# Reading a minibinder's interface with a DUF433 protein

One arginine stands apart from the long helix that forms most of this binding site, offering a positive charge beside a run of loop residues. It belongs to our target, a bacterial DUF433 domain-containing protein.

Target sequence: MRGERRFLSPFLRRRVVVTTTVNELLIAFDALPPADQQQVGAEIVRRSAAAEAPPLREDVSGALRVGGSRVLLELVIRAFQDGATPETIVQRYSTLALADVYAAIAYYLHHRDEVEEYLARREQKAEEVRRRIESEQGNLADIRARLLARRQA

Starting minibinder, 88 residues: MDIFDIFKNPEKAKKLFELMFERDISFEELVKDNSPEIEYAYLNIRELYKLYKEVSPDDKEDILALGKVFKSLFEGNEDIEEYLKKKV

That arginine is the target's R92. The long helix carries greasy residues, including I133, L140, I143 and L147, flanked by more arginines, while R65 and R70 form a separate charged patch.

Every structure and binding effect here is inferred by computation, and none is observed at the bench. Each variant is compared with the template, the best design so far. Substitutions are always in the binder, and the residues they touch are the target's.

## Around R92 and the long helix

Take K to R at position 32, with N to Q at position 44. The lysine rests against R92, hydrogen bonding to its backbone despite their like charges; the asparagine grazes L140 and R144. How would you characterise the impact on the bound state?

It is predicted to be stabilised, and this variant becomes the template. Binder R32 makes a backbone hydrogen bond with R92 without the charge conflict, while Q44 hydrogen bonds to Q137 and lies against L140. Glutamine's extra reach plausibly helps, though either substitution could be responsible.

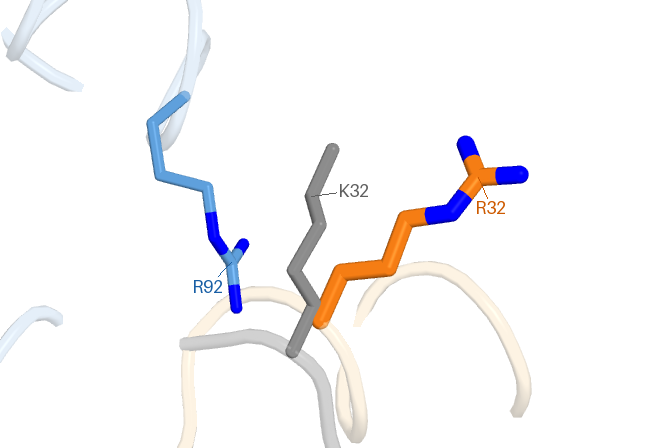
K to R at position 32 beside target R92, with the old side chain gray, the new one orange and target residues blue. Each close-up shows one of several predicted models, with close polar atoms joined by dashes; a bond that most other predictions lack is treated as absent in the text.

Now try Q to N at position 44, which meets Q137 and L140, and E to A at position 54, which forms a salt bridge with R151. Does this improve or worsen binding?

It greatly worsens predicted binding. The asparagine only brushes L140, the alanine finds no lasting partner, and binder V55 loses R150. Both side chains seem too short for the old contacts.

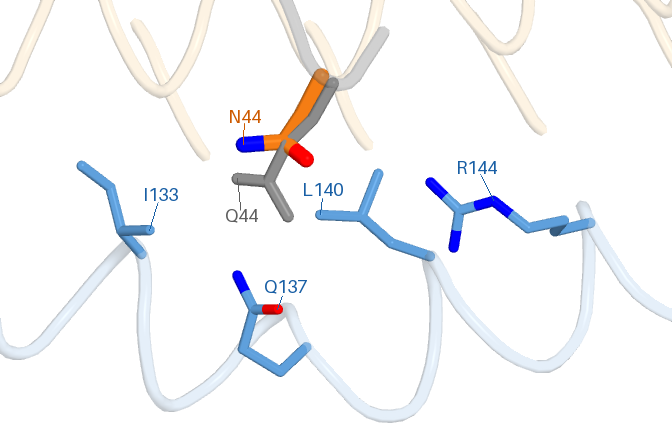
Q to N at position 44, with target I133, Q137, L140 and R144.

Consider R to N at position 32, the backbone link to R92, and N to H at position 34, which skims L75, R92 and Y93. Does the variant retain, exceed or fall short of the template's binding?

It is predicted to fall short. Binder N32 now meets target D59 and R65, and H34 makes only glancing contacts. Binder D33 loses its hydrogen bond to T95 and Q44 loses both partners, suggesting a costly rearrangement.

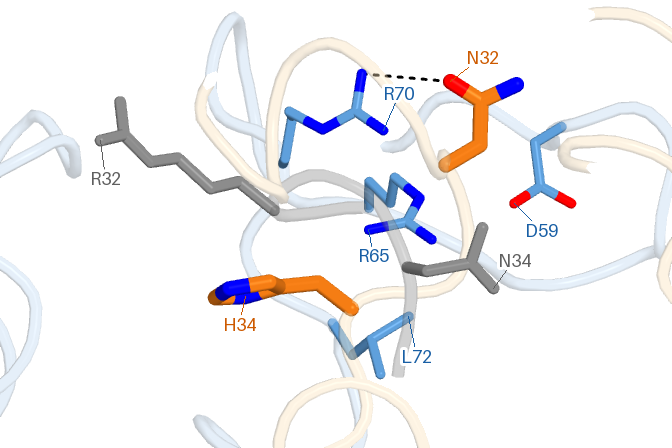
R to N at position 32 and N to H at position 34, with the old binder laid onto the new pose near target D59, R65, R70 and L72.

What happens to the bound state with E to K at position 39 and E to D at position 61? The first glutamate pairs with R92; the second hardly reaches R146.

In the model it is essentially unaltered, so the template stays. Binder K39 just brushes Y93, and D61 has no steady partner. Even with a charge reversed, the R92 salt bridge appears dispensable.

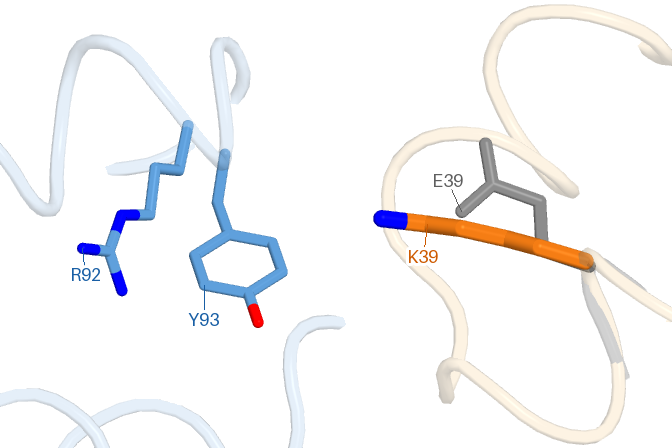
E to K at position 39, with target R92 and Y93.

## The helix's far end and the R65–R70 patch

Binder E54 and D59 form salt bridges with R151 and R150, respectively. Do E to Q at position 54 and D to E at position 59 help or hurt?

They hurt predicted binding. Binder Q54 scarcely touches R151, and E59 leans on R150 without a bridge, although L66 gains I143. The likely lesson is that pairing takes both the charge and a suitable length.

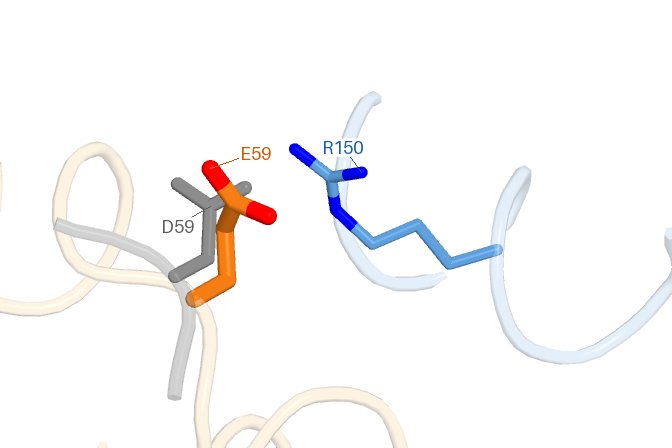
D to E at position 59, beside target R150.

Next come E to I at position 54, the partner of R151, and E to R at position 78, which sits near the like-charged target D59. Does this variant match, beat or trail the template?

Its predicted binding trails. Binder R78 settles against V60 and L66 gains I143, but I54 only grazes R151, and binder E82 loses its bridge to R70. Two lost bridges probably outweigh any relief from repulsion.

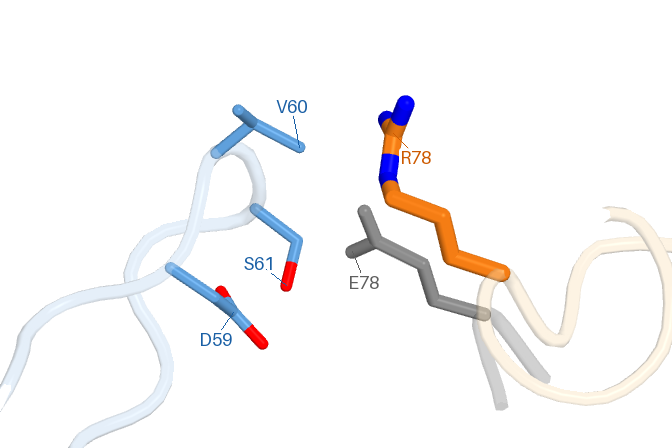
E to R at position 78, with target D59, V60 and S61.

Binder V55 nestles against L147, R150 and R151, while D79 bridges R65 and R70. How does the bound state respond to V to I at position 55 and D to E at position 79?

It is predicted to be destabilised. Both keep their partners, but E79 comes near target D59, binder L51 loses L147 and L148, and binder E82 loses R70. The larger side chains may displace their neighbours.

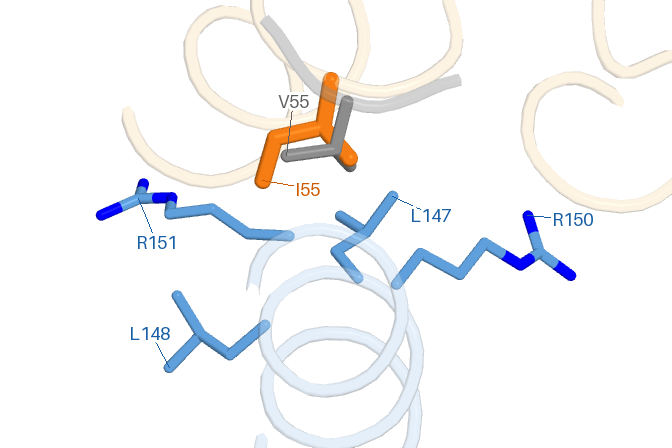
V to I at position 55, with target L147, L148, R150 and R151.

## The helix face and its flanks

Suppose we make L to Q at position 73, which lies against I133 and E136, and E to Y at position 78, near target D59. Is binding better or worse?

It is predicted to be far worse, and no reliable bound arrangement emerges. A polar amide may suit the greasy I133 poorly, but without trustworthy contacts we cannot apportion the blame.

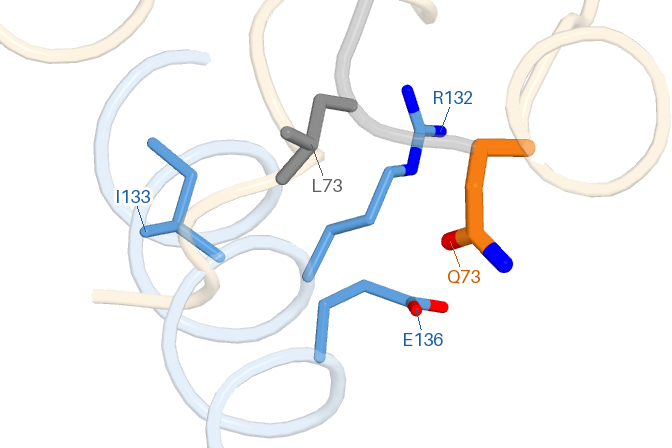
L to Q at position 73, laid onto the template's pose near target R132, I133 and E136.

Try D to E at position 59 and D to W at position 79, replacing aspartates that bridge R150 and the R65–R70 pair. Does the variant retain, exceed or fall short of the template's binding?

The prediction falls short. Binder E59 again touches R150 without bridging, W79 finds no stable partner, and E82 loses R70. New contacts around binder positions 30 to 33 apparently cannot repay the lost charge pairs.

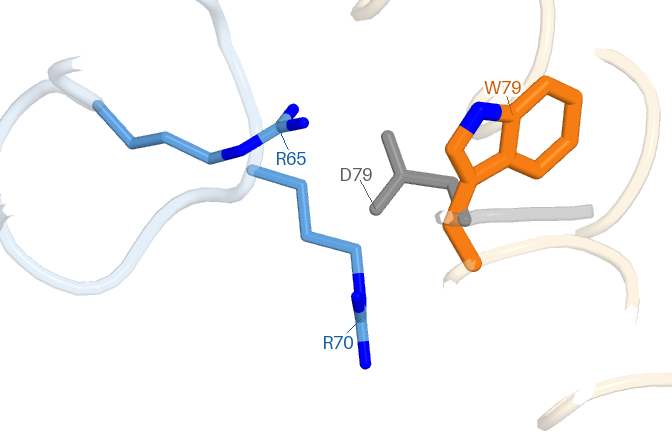
D to W at position 79, with target R65 and R70.

What is the impact of Q to I at position 44, the contact with Q137 and L140, together with E to M at position 78, beside target D59?

The modelled bound state is greatly destabilised, with no dependable pose. Isoleucine cannot make glutamine's side-chain hydrogen bond, which may matter, but there are no contacts to settle the cause.

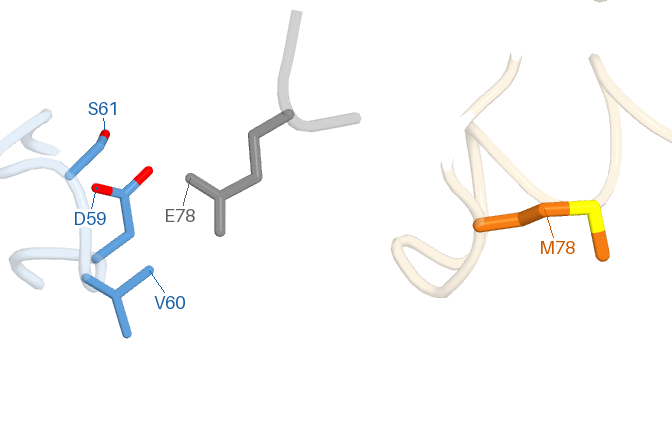
E to M at position 78, laid onto the template's pose near target D59, V60 and S61.

Binder E47 bridges R144, and L51 covers L147 and L148. Do E to L at position 47 and L to S at position 51 improve or worsen binding?

They worsen it sharply in the prediction. Binder L47 has no steady contact and S51 barely reaches L147. The binder shifts, and its D79 and E82 both lose R70. Removing a charge pair and a greasy contact together seems to unseat it.

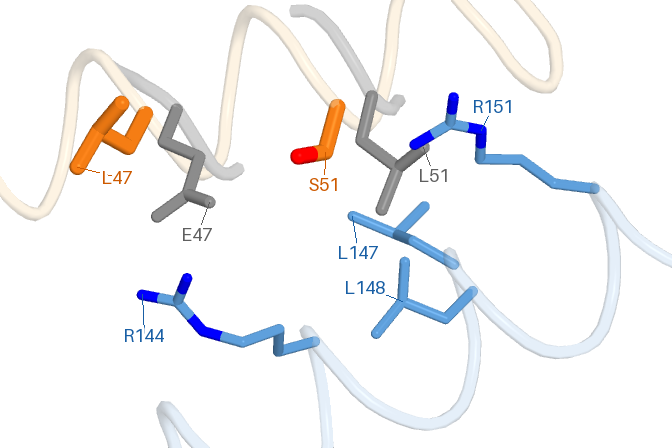
E to L at position 47 and L to S at position 51, with target R144, L147, L148 and R151.

## The target's loops and the helix's edges

Binder R32 has its backbone bond with R92, and D33 touches V71 and hydrogen bonds to T95. Where do R to Y at position 32 and D to H at position 33 leave binding, relative to the template?

Far below it, by prediction. Binder Y32 has no lasting contact, while H33 meets R65, R70 and V71 but loses T95. Binder E39 and Q44 lose their partners too, so the rings may force a rearrangement.

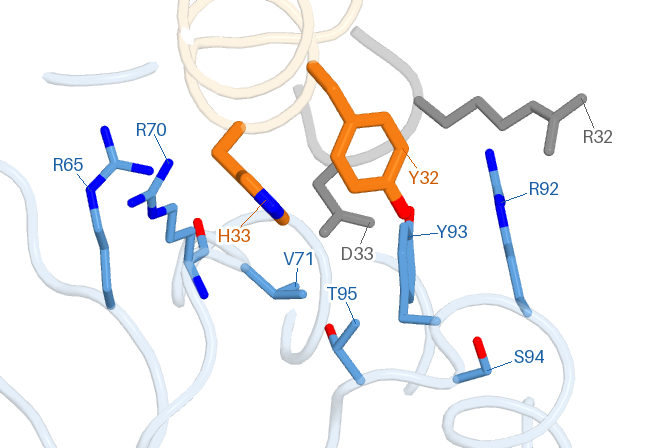
R to Y at position 32 and D to H at position 33, with target R65, R70, V71 and R92 through T95.

Binder I38 only brushes V129, and S56 only brushes L147 and R150. What do I to T at position 38 and S to K at position 56 do to the bound state?

They are predicted to destabilise it. Neither new residue holds a contact, and binder S72 loses a backbone hydrogen bond with R132. Threonine offers less greasy surface, and lysine may be unwelcome near R150.

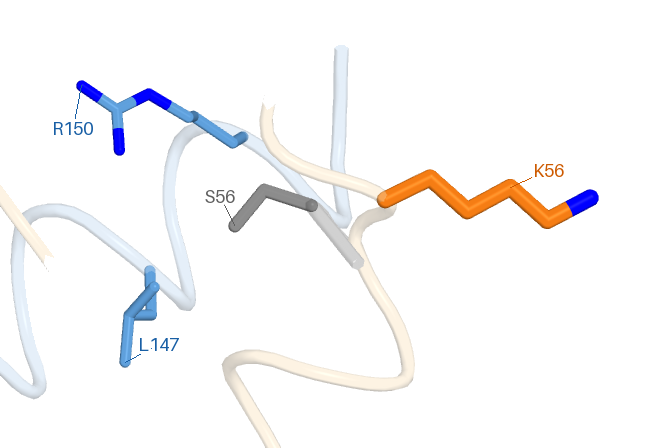
S to K at position 56, with target L147 and R150.

Take D to T at position 33, which meets V71 and T95, and E to Q at position 78, near target D59. Does binding improve or worsen?

Predicted binding worsens. Binder T33 keeps V71 but loses the T95 hydrogen bond, Q78 skims V60 and S61, and E39 loses R92. The missing T95 bond is a plausible cost.

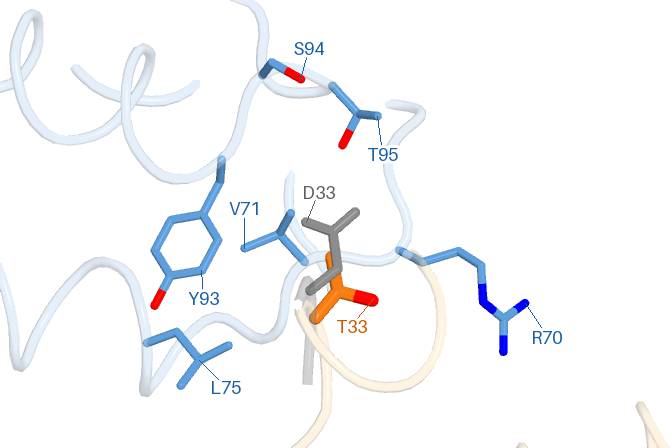
D to T at position 33, with target R70, V71, L75 and Y93 through T95.

Now make E to D at position 37, which rests on and bridges R130, and E to P at position 78, D59's like-charged neighbour. Does the variant retain, exceed or fall short of the template's binding?

It is predicted to exceed it, and becomes the template. Binder D37 keeps both interactions with R130, I38 settles onto V129, and P78 lightly touches R65. The shorter acid may draw the helices closer, and proline may stiffen the binder while removing a repulsion; neither is tested alone.

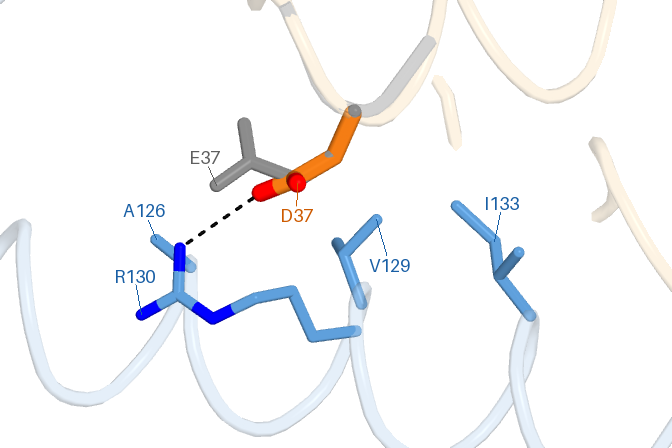
E to D at position 37, with target A126, V129, R130 and I133.

How would you characterise V to I at position 55, against L147, R150 and R151, paired with K to H at position 86, near the like-charged R70?

The computed bound state is about the same, so the template stands. Binder I55 adds L148 while L51 loses L147 and L148, an apparent trade, and H86 has no steady partner. This hints that position 79 caused the earlier setback with I55, though the templates differ.

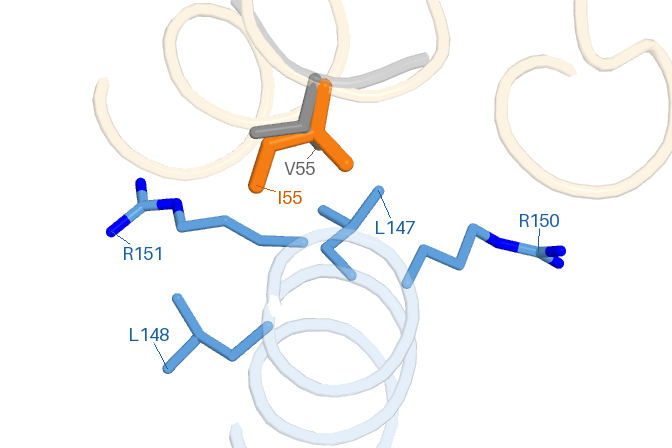
V to I at position 55, with target L147, L148, R150 and R151.

Binder R32 now hydrogen bonds with both R92 and S94, and L73 lies against I133 and E136. Do R to K at position 32 and L to I at position 73 improve or worsen binding?

Neither; the prediction looks neutral, and the template is kept. Binder I73 preserves both contacts, while K32 merely grazes Y93. Arginine therefore seems inessential here, which hints that Q44 drove the first gain.

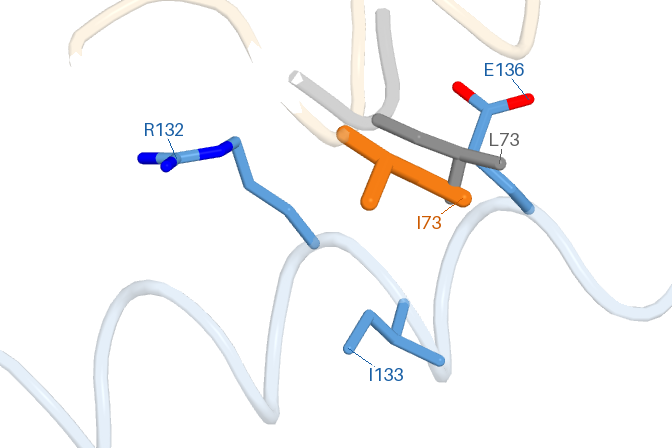
L to I at position 73, with target R132, I133 and E136.

## What the target asks of a binder

The best design carries K to R at position 32, E to D at position 37, N to Q at position 44 and E to P at position 78. It is predicted to bind far better than the start, with a confidently modelled interface.

Final sequence: MDIFDIFKNPEKAKKLFELMFERDISFEELVRDNSPDIEYAYLQIRELYKLYKEVSPDDKEDILALGKVFKSLFEGNPDIEEYLKKKV

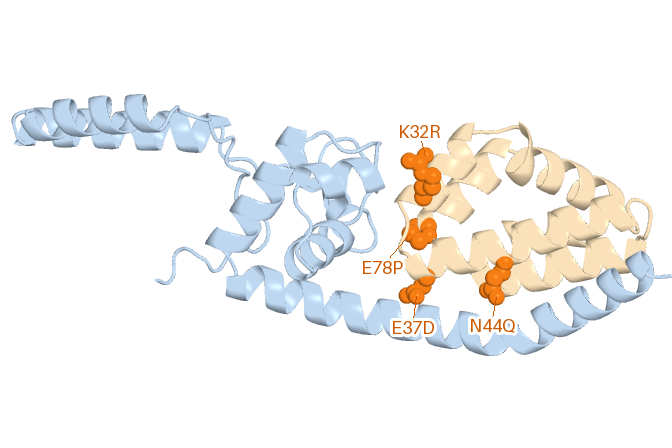
The final complex, with the target pale blue, the binder pale orange and side chains that differ from the start as orange spheres.

The predictions favor a greasy stripe along the target's long helix. Binder Y40, A41 and L73 cover I133, while L48, L51, Y52, V55, A65 and V69 cover the stretch from L140 to L148. Isoleucine appears tolerated at positions 55 and 73.

Around that stripe they favor acids facing target arginines: binder D37 for R130, E47 for R144, E54 for R151, D59 and D62 for R150, and D79 and E82 for the R65–R70 patch. They also favor binder Q44 reaching Q137, D33 bonding to T95, and proline at position 78, the only replacement there found in an improved variant.

Since every substitution comes paired, the cautions are inferences: avoid polar residues at positions 51 and 73, rings at 32 and 33, uncharged residues at 47 and 54, and longer side chains at 59 and 79.